Q: The target is a probable glutathione S-transferase from Pentapetalae.

Target sequence: MGEVKVIGSSASLFYTRVEWALKLKGVTYEYIQEDLLNKSELLLRSNPVHKKIPVLLHDDKPVAESLVILEYIDETWKGYSLLPQDPYERATARFWAKFVDEKCVIGSWQAMAAEGEAKEKAIESVQEQYAFIEKQIRGKKFFGGEQIGYLDLVMGWKTLWLNAMEEVGIMKLLDPEKFPSLHQWTENFKQIPIIQESMPPQESLVNYFQGSLNYVRSLAANKP

Starting minibinder: DDDDDDDDEIFKKLKEILEFLIEQFDDADEIVEPLFKIRKDIGLSHSLFLYVASLFYFEYFIG

Backbone model:
């Protein structure tokens, strides 16, 4: 069936989506760990445009961008289905995946890094974006219905990565009383054994994001 | 007061410049040095530069 390798990092929420998808499909793959502080020749050759992880190598042919990779996996291996069959439902899932990455992930990161009044505004802004996602999961076990699908994998970062950002940023973005459906979804998603297999320790993510914040603050604090 | 509109325009331009720098350069230092120059030349506030620095980090290391 061809060789599958994935250039990634266990700290990367985007890489973890790919790992989950491959495991759900029962695809054997080789993990190639990347140090983004010292980007490898392989990464730069495999994703020369964006120079980011994850990158899936299928028989040495690269596929970049986690959302693109998820669709590639779903089309290439037919077992466990990630996207719905109905074209409208597929389009809707892709719309919300893009929304999550462009609004919720980046917004949560910005809220973590911000200070003072800008932090308060960033928190409020991303909470407004999460309110749209809360509506999308209301009354449903998973975004994919009775079992996890494409959008569930896209949202999976909410489990540990968001918690780590909240801890490092000394903030609360998703109060369970204000976001009860997202809270219930999180508890359901976390209980799935195949999801648990690729979750890094919470402390590891806290240390990762603390290091990230320290770097960002040193750039802002110091220098001409 | 429409000071918020001016900040939004500056933010959009800074984001575009950052995306261009990331496309042109492989090395983080080569991306960071122009950002320091822009901060000095325009006189970016601490809050705005913190935002730019965090966006750089996200685009280069995370996203």
């Amino acid at each position: 069936m061809g060789e599958v390798k994935v250039i990634g990092s266990s700290a990367s929420l985007f890489y973890t989506r790919v790992e989950w998808a491959l495991k759900l499909k029962g695809v054997t793959y080789e993990y190639i760990q990347e140090d983004l502080l010292n980007k490898s020749e392989l990464l730069l050759r495999s994703n020369p445009v964006h120079k980011k992880i994850p990158v899936l190598l299928h028989d040495d042919k690269p596929v970049a961008e986690s959302l693109v990779i998820l669709e590639y996996i779903d089309e290439t291996w037919k077992g466990y289905s990630l996207l719905p069959q109905d074209p409208y439902e597929r389009a809707t899932a892709r719309f919300w995946a893009k929304f999550v990455d462009e609004k919720c992930v980046i917004g949560s990161w910005q809220a973590m890094a911000a200070e003072g009044e800008a932090k308060e505004k960033a928190i409020e802004s991303v909470q407004e974006q999460y309110a749209f996602i809360e509506k999308q999961i209301r009354g449903k076990k998973f975004f994919g219905g009775e079992q996890i699908g494409y959008l569930d994998l896209v949202m999976g970062w909410k489990t540990l990565w968001l918690n780590a950002m909240e801890e490092v940023g000394i903030m609360k973005l998703l109060d369970p009383e204000k976001f009860p459906s997202l809270h219930q979804w999180t508890e359901n998603f976390k209980q799935i054994p195949i999801i648990q297999e690729s979750m890094p320790p919470q402390e590891s993510l806290v240390n990762y994001f603390q290091g990230s914040l320290n770097y960002v603050r040193s750039l802002a604090a110091n220098k001409p | 007061d429409d000071d918020d509109d001016d900040d939004d325009e500056i933010f959009k331009k800074l984001k575009e410049i950052l995306e261009f720098l990331i496309e042109q350069f492989d090395d983080a230092d080569e991306i960071v040095e122009p950002l320091f120059k822009i901060r000095k030349d325009i006189g970016l506030s601490h809050s705005l530069f913190l935002y730019v620095a965090s966006l750089f980090y996200f685009e280069y290391f995370i996203g």

A: All structures and binding effects here come from computation, not measurement.

Q: Does the mutant with binder Gly63 to Gln outperform the starting design?

A: No, it is predicted to underperform, so the start remains the incumbent, the best design so far. Gly63, the binder's last residue, only grazes target Phe14, Lys52 and Ile53. Glutamine rests against Phe14 and Lys52, but binder Ile22 and Glu23 lose their backbone hydrogen bonds to target Lys51, and binder Asp26 leaves target Leu44. Those losses may outweigh the gains.

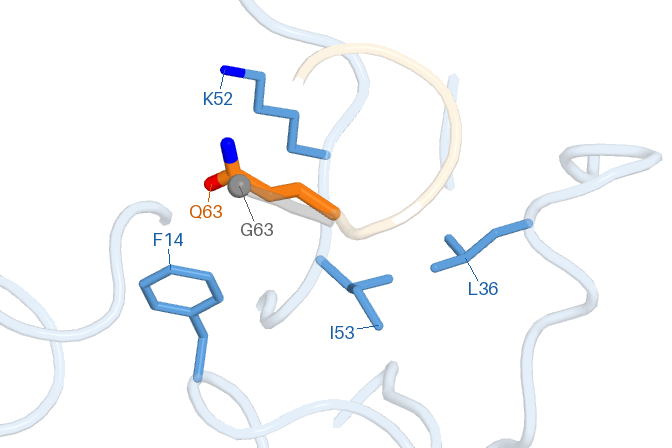
Binder Gly63 to Gln, with the old residue gray, the new one orange, and target Phe14, Leu36, Lys52 and Ile53 blue. Each close-up shows one of several predicted models, with close polar atoms joined by dashes; the text counts only contacts that most of the models share.

Q: Which binds more strongly, the Lys40 to Arg mutant or the incumbent?

A: Neither; they look equivalent in the prediction, and Lys40 stays. This lysine in the binder's second helix has no steady contact with the target. Arginine keeps the charge and merely brushes target Pro224, so the position seems peripheral.

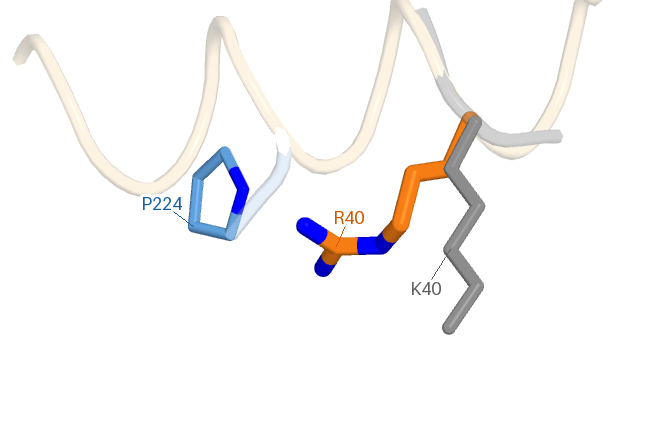
Binder Lys40 to Arg, with target Pro224.

Q: What is the expected effect of Phe36 to Arg?

A: It is expected to have no effect on binding, so Phe36 is retained. The ring, also on the second helix, lies against target Leu219, whereas arginine only skims Ser218 and Leu219. Several other binder residues touch that leucine, which may make the ring dispensable.

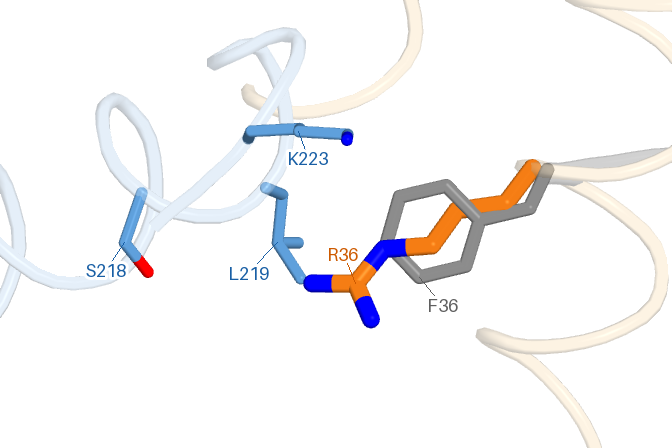
Binder Phe36 to Arg, with target Ser218, Leu219 and Lys223.

Q: Judge the Glu23 to Arg mutant: does binding drop?

A: No, predicted binding climbs, and this mutant becomes the incumbent. Glu23, in the binder's first helix, makes a backbone hydrogen bond to target Lys51. Arginine preserves it and also leans on target Val49. Its long side chain has a hydrocarbon stretch suited to covering a valine, a plausible source of the gain.

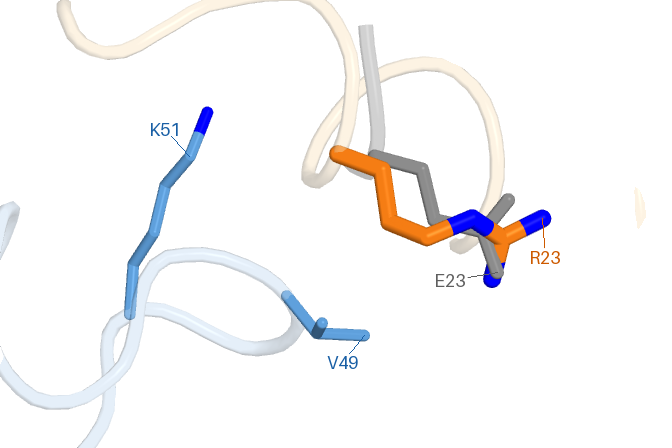
Binder Glu23 to Arg, with target Val49 and Lys51.

Q: Does Phe58 to Leu give the target a stronger partner than the incumbent?

A: No, a far weaker one is predicted, and Phe58 stays. From the binder's third helix, its ring sits in a hydrophobic patch formed by target Phe14, Val105, Ile106 and Trp109. Leucine reaches only the last two, and neighboring binder residues lose contact with target Ala114 and Leu219. Being hydrophobic is apparently not enough here without the ring's size and reach.

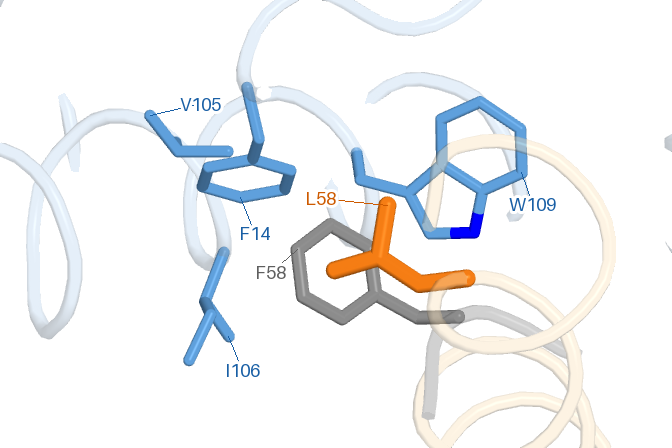
Binder Phe58 to Leu, with target Phe14, Val105, Ile106 and Trp109.

Q: Does a mutant combining His46 to Glu, Leu55 to Thr, Tyr57 to Trp and Ile62 to Val outperform the incumbent?

A: No, it is predicted to underperform by a wide margin, and none of these third-helix substitutions is kept. Binder His46 hydrogen-bonds to target Glu115; glutamate loses that bond and brings a like charge. Binder Tyr57 lies against target Trp109, Ser212, Tyr215 and Val216 and hydrogen-bonds to Ser212, while the bulkier tryptophan gives up Trp109 and Ser212 and picks up Leu37. Binder Thr55 gains a hydrogen bond to target Gln110, and binder Val62 adds target Tyr208 and Phe209. The lost hydrogen bonds are plausible causes, but no single substitution can be blamed.

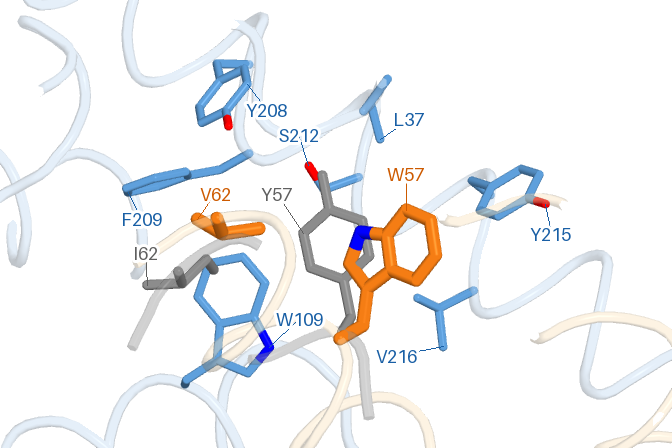
Binder Tyr57 to Trp and Ile62 to Val, with target Leu37, Trp109, Tyr208, Phe209, Ser212, Tyr215 and Val216.

Q: Rank Tyr51 to Arg against the incumbent: which binds more strongly?

A: The mutant appears stronger in the prediction and becomes the incumbent, carrying both Arg23 and Arg51. Tyr51, in the binder's third helix, rests on target Gln110, while arginine makes only light contact with it. The contacts do not explain the improvement.

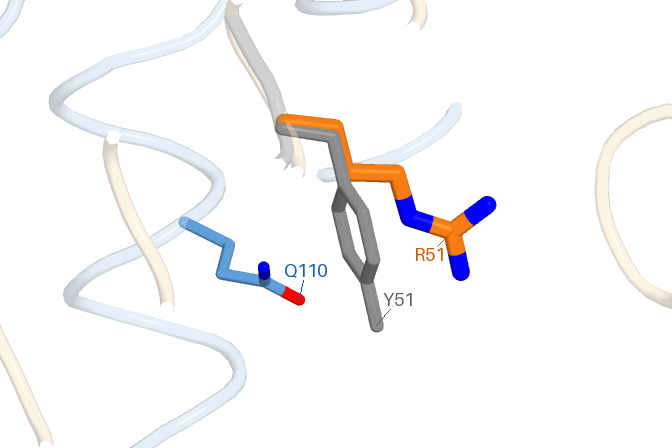
Binder Tyr51 to Arg, with target Gln110.

Q: What should Ala28 to Gly do to binding?

A: It is expected to diminish binding, so Ala28 remains. This alanine in the binder's second helix just grazes target Tyr215, and glycine has no steady contact. Binder Ala53 also loses touch with target Leu219, although the binder's far end gains contacts with target Tyr208. Glycine's flexibility tends to destabilize helices, so the cost may lie in the binder's own fold.

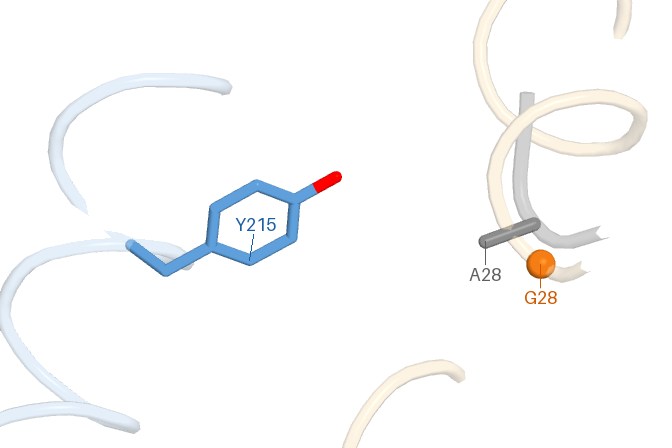
Binder Ala28 to Gly, with target Tyr215.

Q: Does binding drop with Glu59 to Gln?

A: No, computed binding holds steady, and the incumbent keeps Glu59. This third-helix glutamate forms a salt bridge with target Lys52, which glutamine replaces with a hydrogen bond. A neutral polar partner seems to serve that lysine about as well as a charged one.

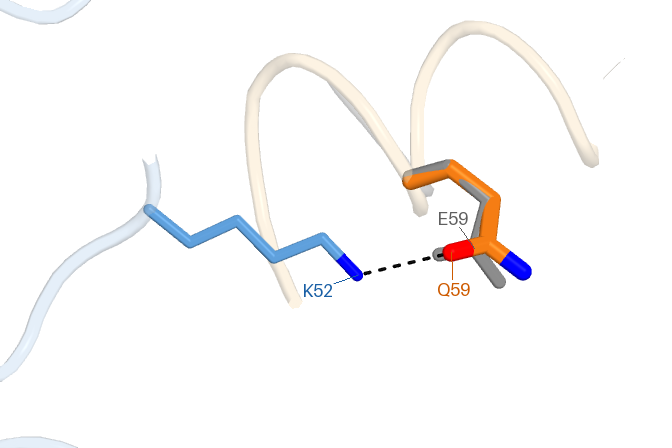
Binder Glu59 to Gln, with target Lys52.

Q: Do Asp26 to Asn, Ala53 to Ile, Ser54 to Ala and Tyr60 to Phe together give the target a stronger partner?

A: Yes, a stronger partner is predicted, and all four join the incumbent. In the binder's third helix, Ala53 touches only target Leu219, whereas isoleucine spans Val216, Leu219 and Ala220. Binder Ala54 keeps serine's backbone hydrogen bond to target Trp109 but no longer presses against it. Binder Phe60 meets target Lys39 just as tyrosine does.

In the loop after the binder's first helix, Asn26 stays against target Leu44 and turns a salt bridge with target Lys51 into a hydrogen bond. Fuller hydrophobic coverage by Ile53 is an appealing explanation, but no mutant isolates it.

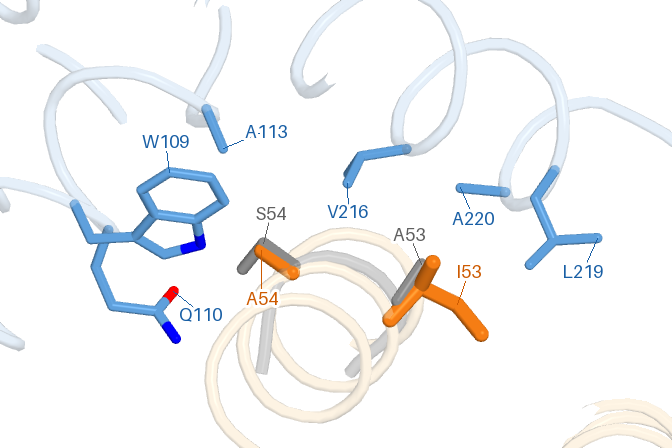
Binder Ser54 to Ala and Ala53 to Ile, with target Trp109, Gln110, Ala113, Val216, Leu219 and Ala220.

Q: Does Gly63 to Gln, made on this incumbent, outperform it?

A: No, they are predicted to perform alike, and Gly63 stays. Glutamine again settles against target Phe14 and Lys52, where glycine hardly reaches, but this time no contacts are lost elsewhere. That suggests the extra contact is worth little and the earlier penalty depends on the rest of the binder.

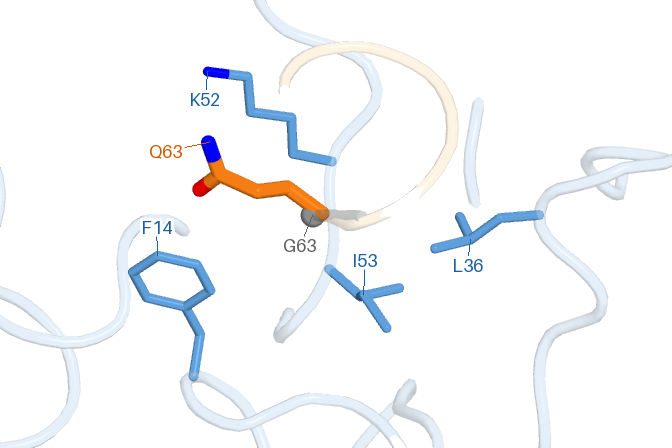
Binder Gly63 to Gln, with target Phe14, Leu36, Lys52 and Ile53.

Q: Between Ser47 to Ala and the incumbent, which binds more strongly?

A: Neither; their modelled binding looks equivalent, so Ser47 is kept. Either residue at this third-helix position only brushes target Ala118, and the serine hydroxyl seems to add little to the interface.

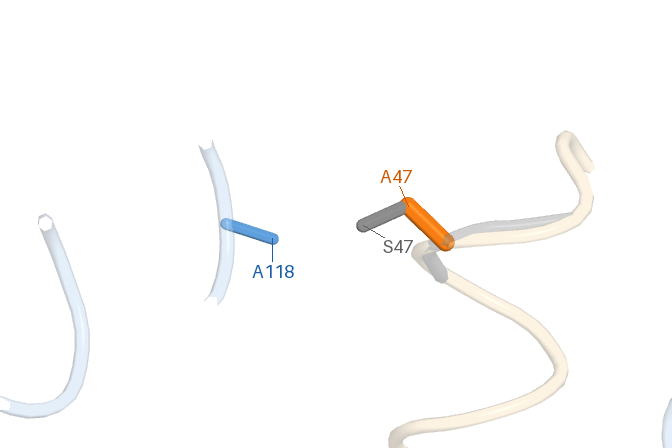
Binder Ser47 to Ala, with target Ala118.

Q: What effect is expected from Leu50 to Phe?

A: It is expected to weaken binding, and Leu50 stays. In the binder's third helix, leucine bridges target Ala114 and Glu115 on one side and Arg217 and Ala220 on the other. Phenylalanine trades the first pair for Ala113 and Val216. The hydrogen bond from binder His46 to target Glu115 disappears, as does the backbone one between binder Arg51 and target Gln110. The ring may be too bulky to fit without displacing its neighbors.

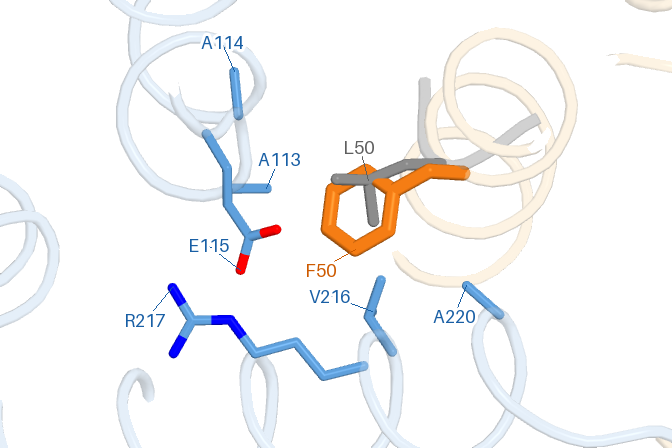
Binder Leu50 to Phe, with target Ala113, Ala114, Glu115, Val216, Arg217 and Ala220.

Q: Judge the mutant with Ala54 to Ile, Phe58 to Tyr, Phe60 to Tyr and Ile62 to Glu: does binding drop?

A: Yes, predicted binding drops sharply, and all four third-helix substitutions are discarded. Binder Tyr58 touches the same hydrophobic patch as phenylalanine but brings a hydroxyl to it. Binder Glu62 places a charge against target Trp109 and Tyr208, though it hydrogen-bonds to the latter. Binder Ile54 meets target Gln110 and Ala113 but loses the backbone hydrogen bond to Trp109, while binder Tyr60 keeps the contacts with target Lys39. Burying polar groups or crowding position 54 could be responsible, but their effects cannot be separated.

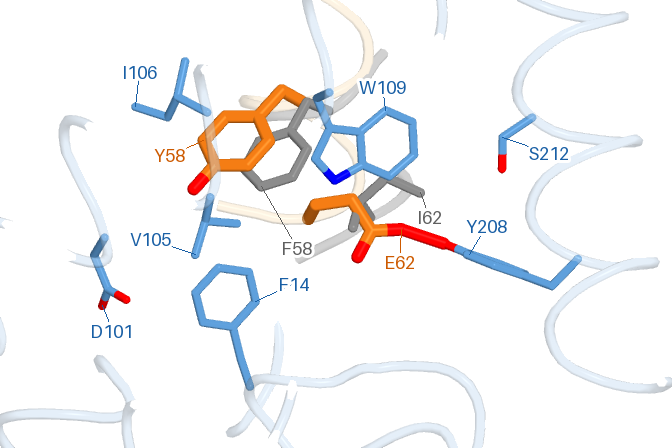
Binder Phe58 to Tyr and Ile62 to Glu, with target residues including Phe14, Val105, Ile106, Trp109 and Tyr208.

Q: Does Gly63 to Ser give the target a stronger partner?

A: No, an equivalent one is predicted, so the incumbent stands. Serine rests against target Lys52, which the terminal glycine only skims. As with glutamine, more contact here brings no evident benefit.

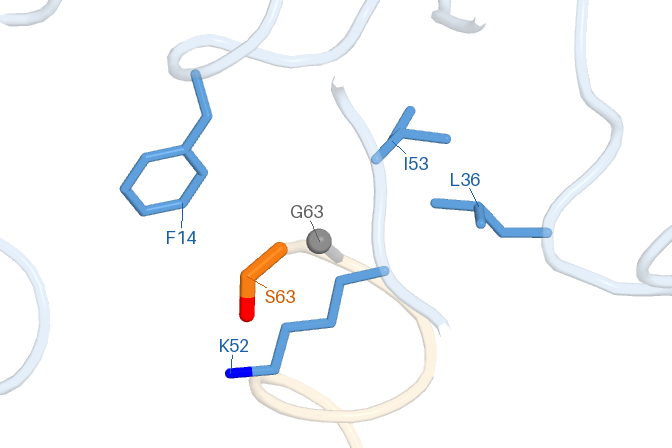
Binder Gly63 to Ser, with target Phe14, Leu36, Lys52 and Ile53.

Q: Which design is best overall?

A: The incumbent carrying Glu23 to Arg, Asp26 to Asn, Tyr51 to Arg, Ala53 to Ile, Ser54 to Ala and Tyr60 to Phe. It is predicted to bind far better than the start, and its interface is modelled with confidence.

Final sequence: DDDDDDDDEIFKKLKEILEFLIRQFNDADEIVEPLFKIRKDIGLSHSLFLRVIALFYFEFFIG

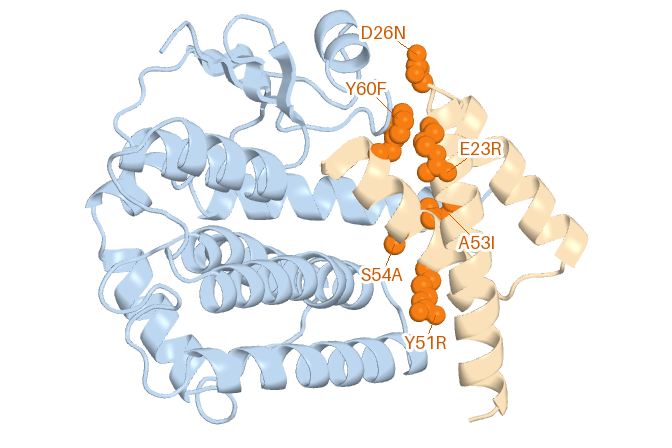
The whole final complex, with the target pale blue, the binder pale orange and side chains that differ from the start as orange spheres.

Q: What does this target want from a binder?

A: The predictions favor a closely fitted hydrophobic face on the binder's third helix. That means phenylalanine at 58 for the patch around target Phe14 and Trp109, and leucine at 50 between target Ala114 and Ala220. The favored face also has Ile53, a small Ala54, aromatic Phe60, nonpolar Ile62, and hydrogen-bonding His46 and Tyr57, although these are supported only by combined substitutions.

Arginine is favored at binder positions 23 and 51. Binder positions 26 and 59 offer polar partners to target Lys51 and Lys52, apparently without needing a charge, while 36, 40 and 47 tolerate the substitutions tried.

The predictions argue against leucine at binder position 58, phenylalanine at 50 and glycine at 28, and give no reason to enlarge Gly63. More tentatively, they disfavor bulk at 54, tryptophan at 57, an acid facing target Glu115, and polar groups at 58 or 62.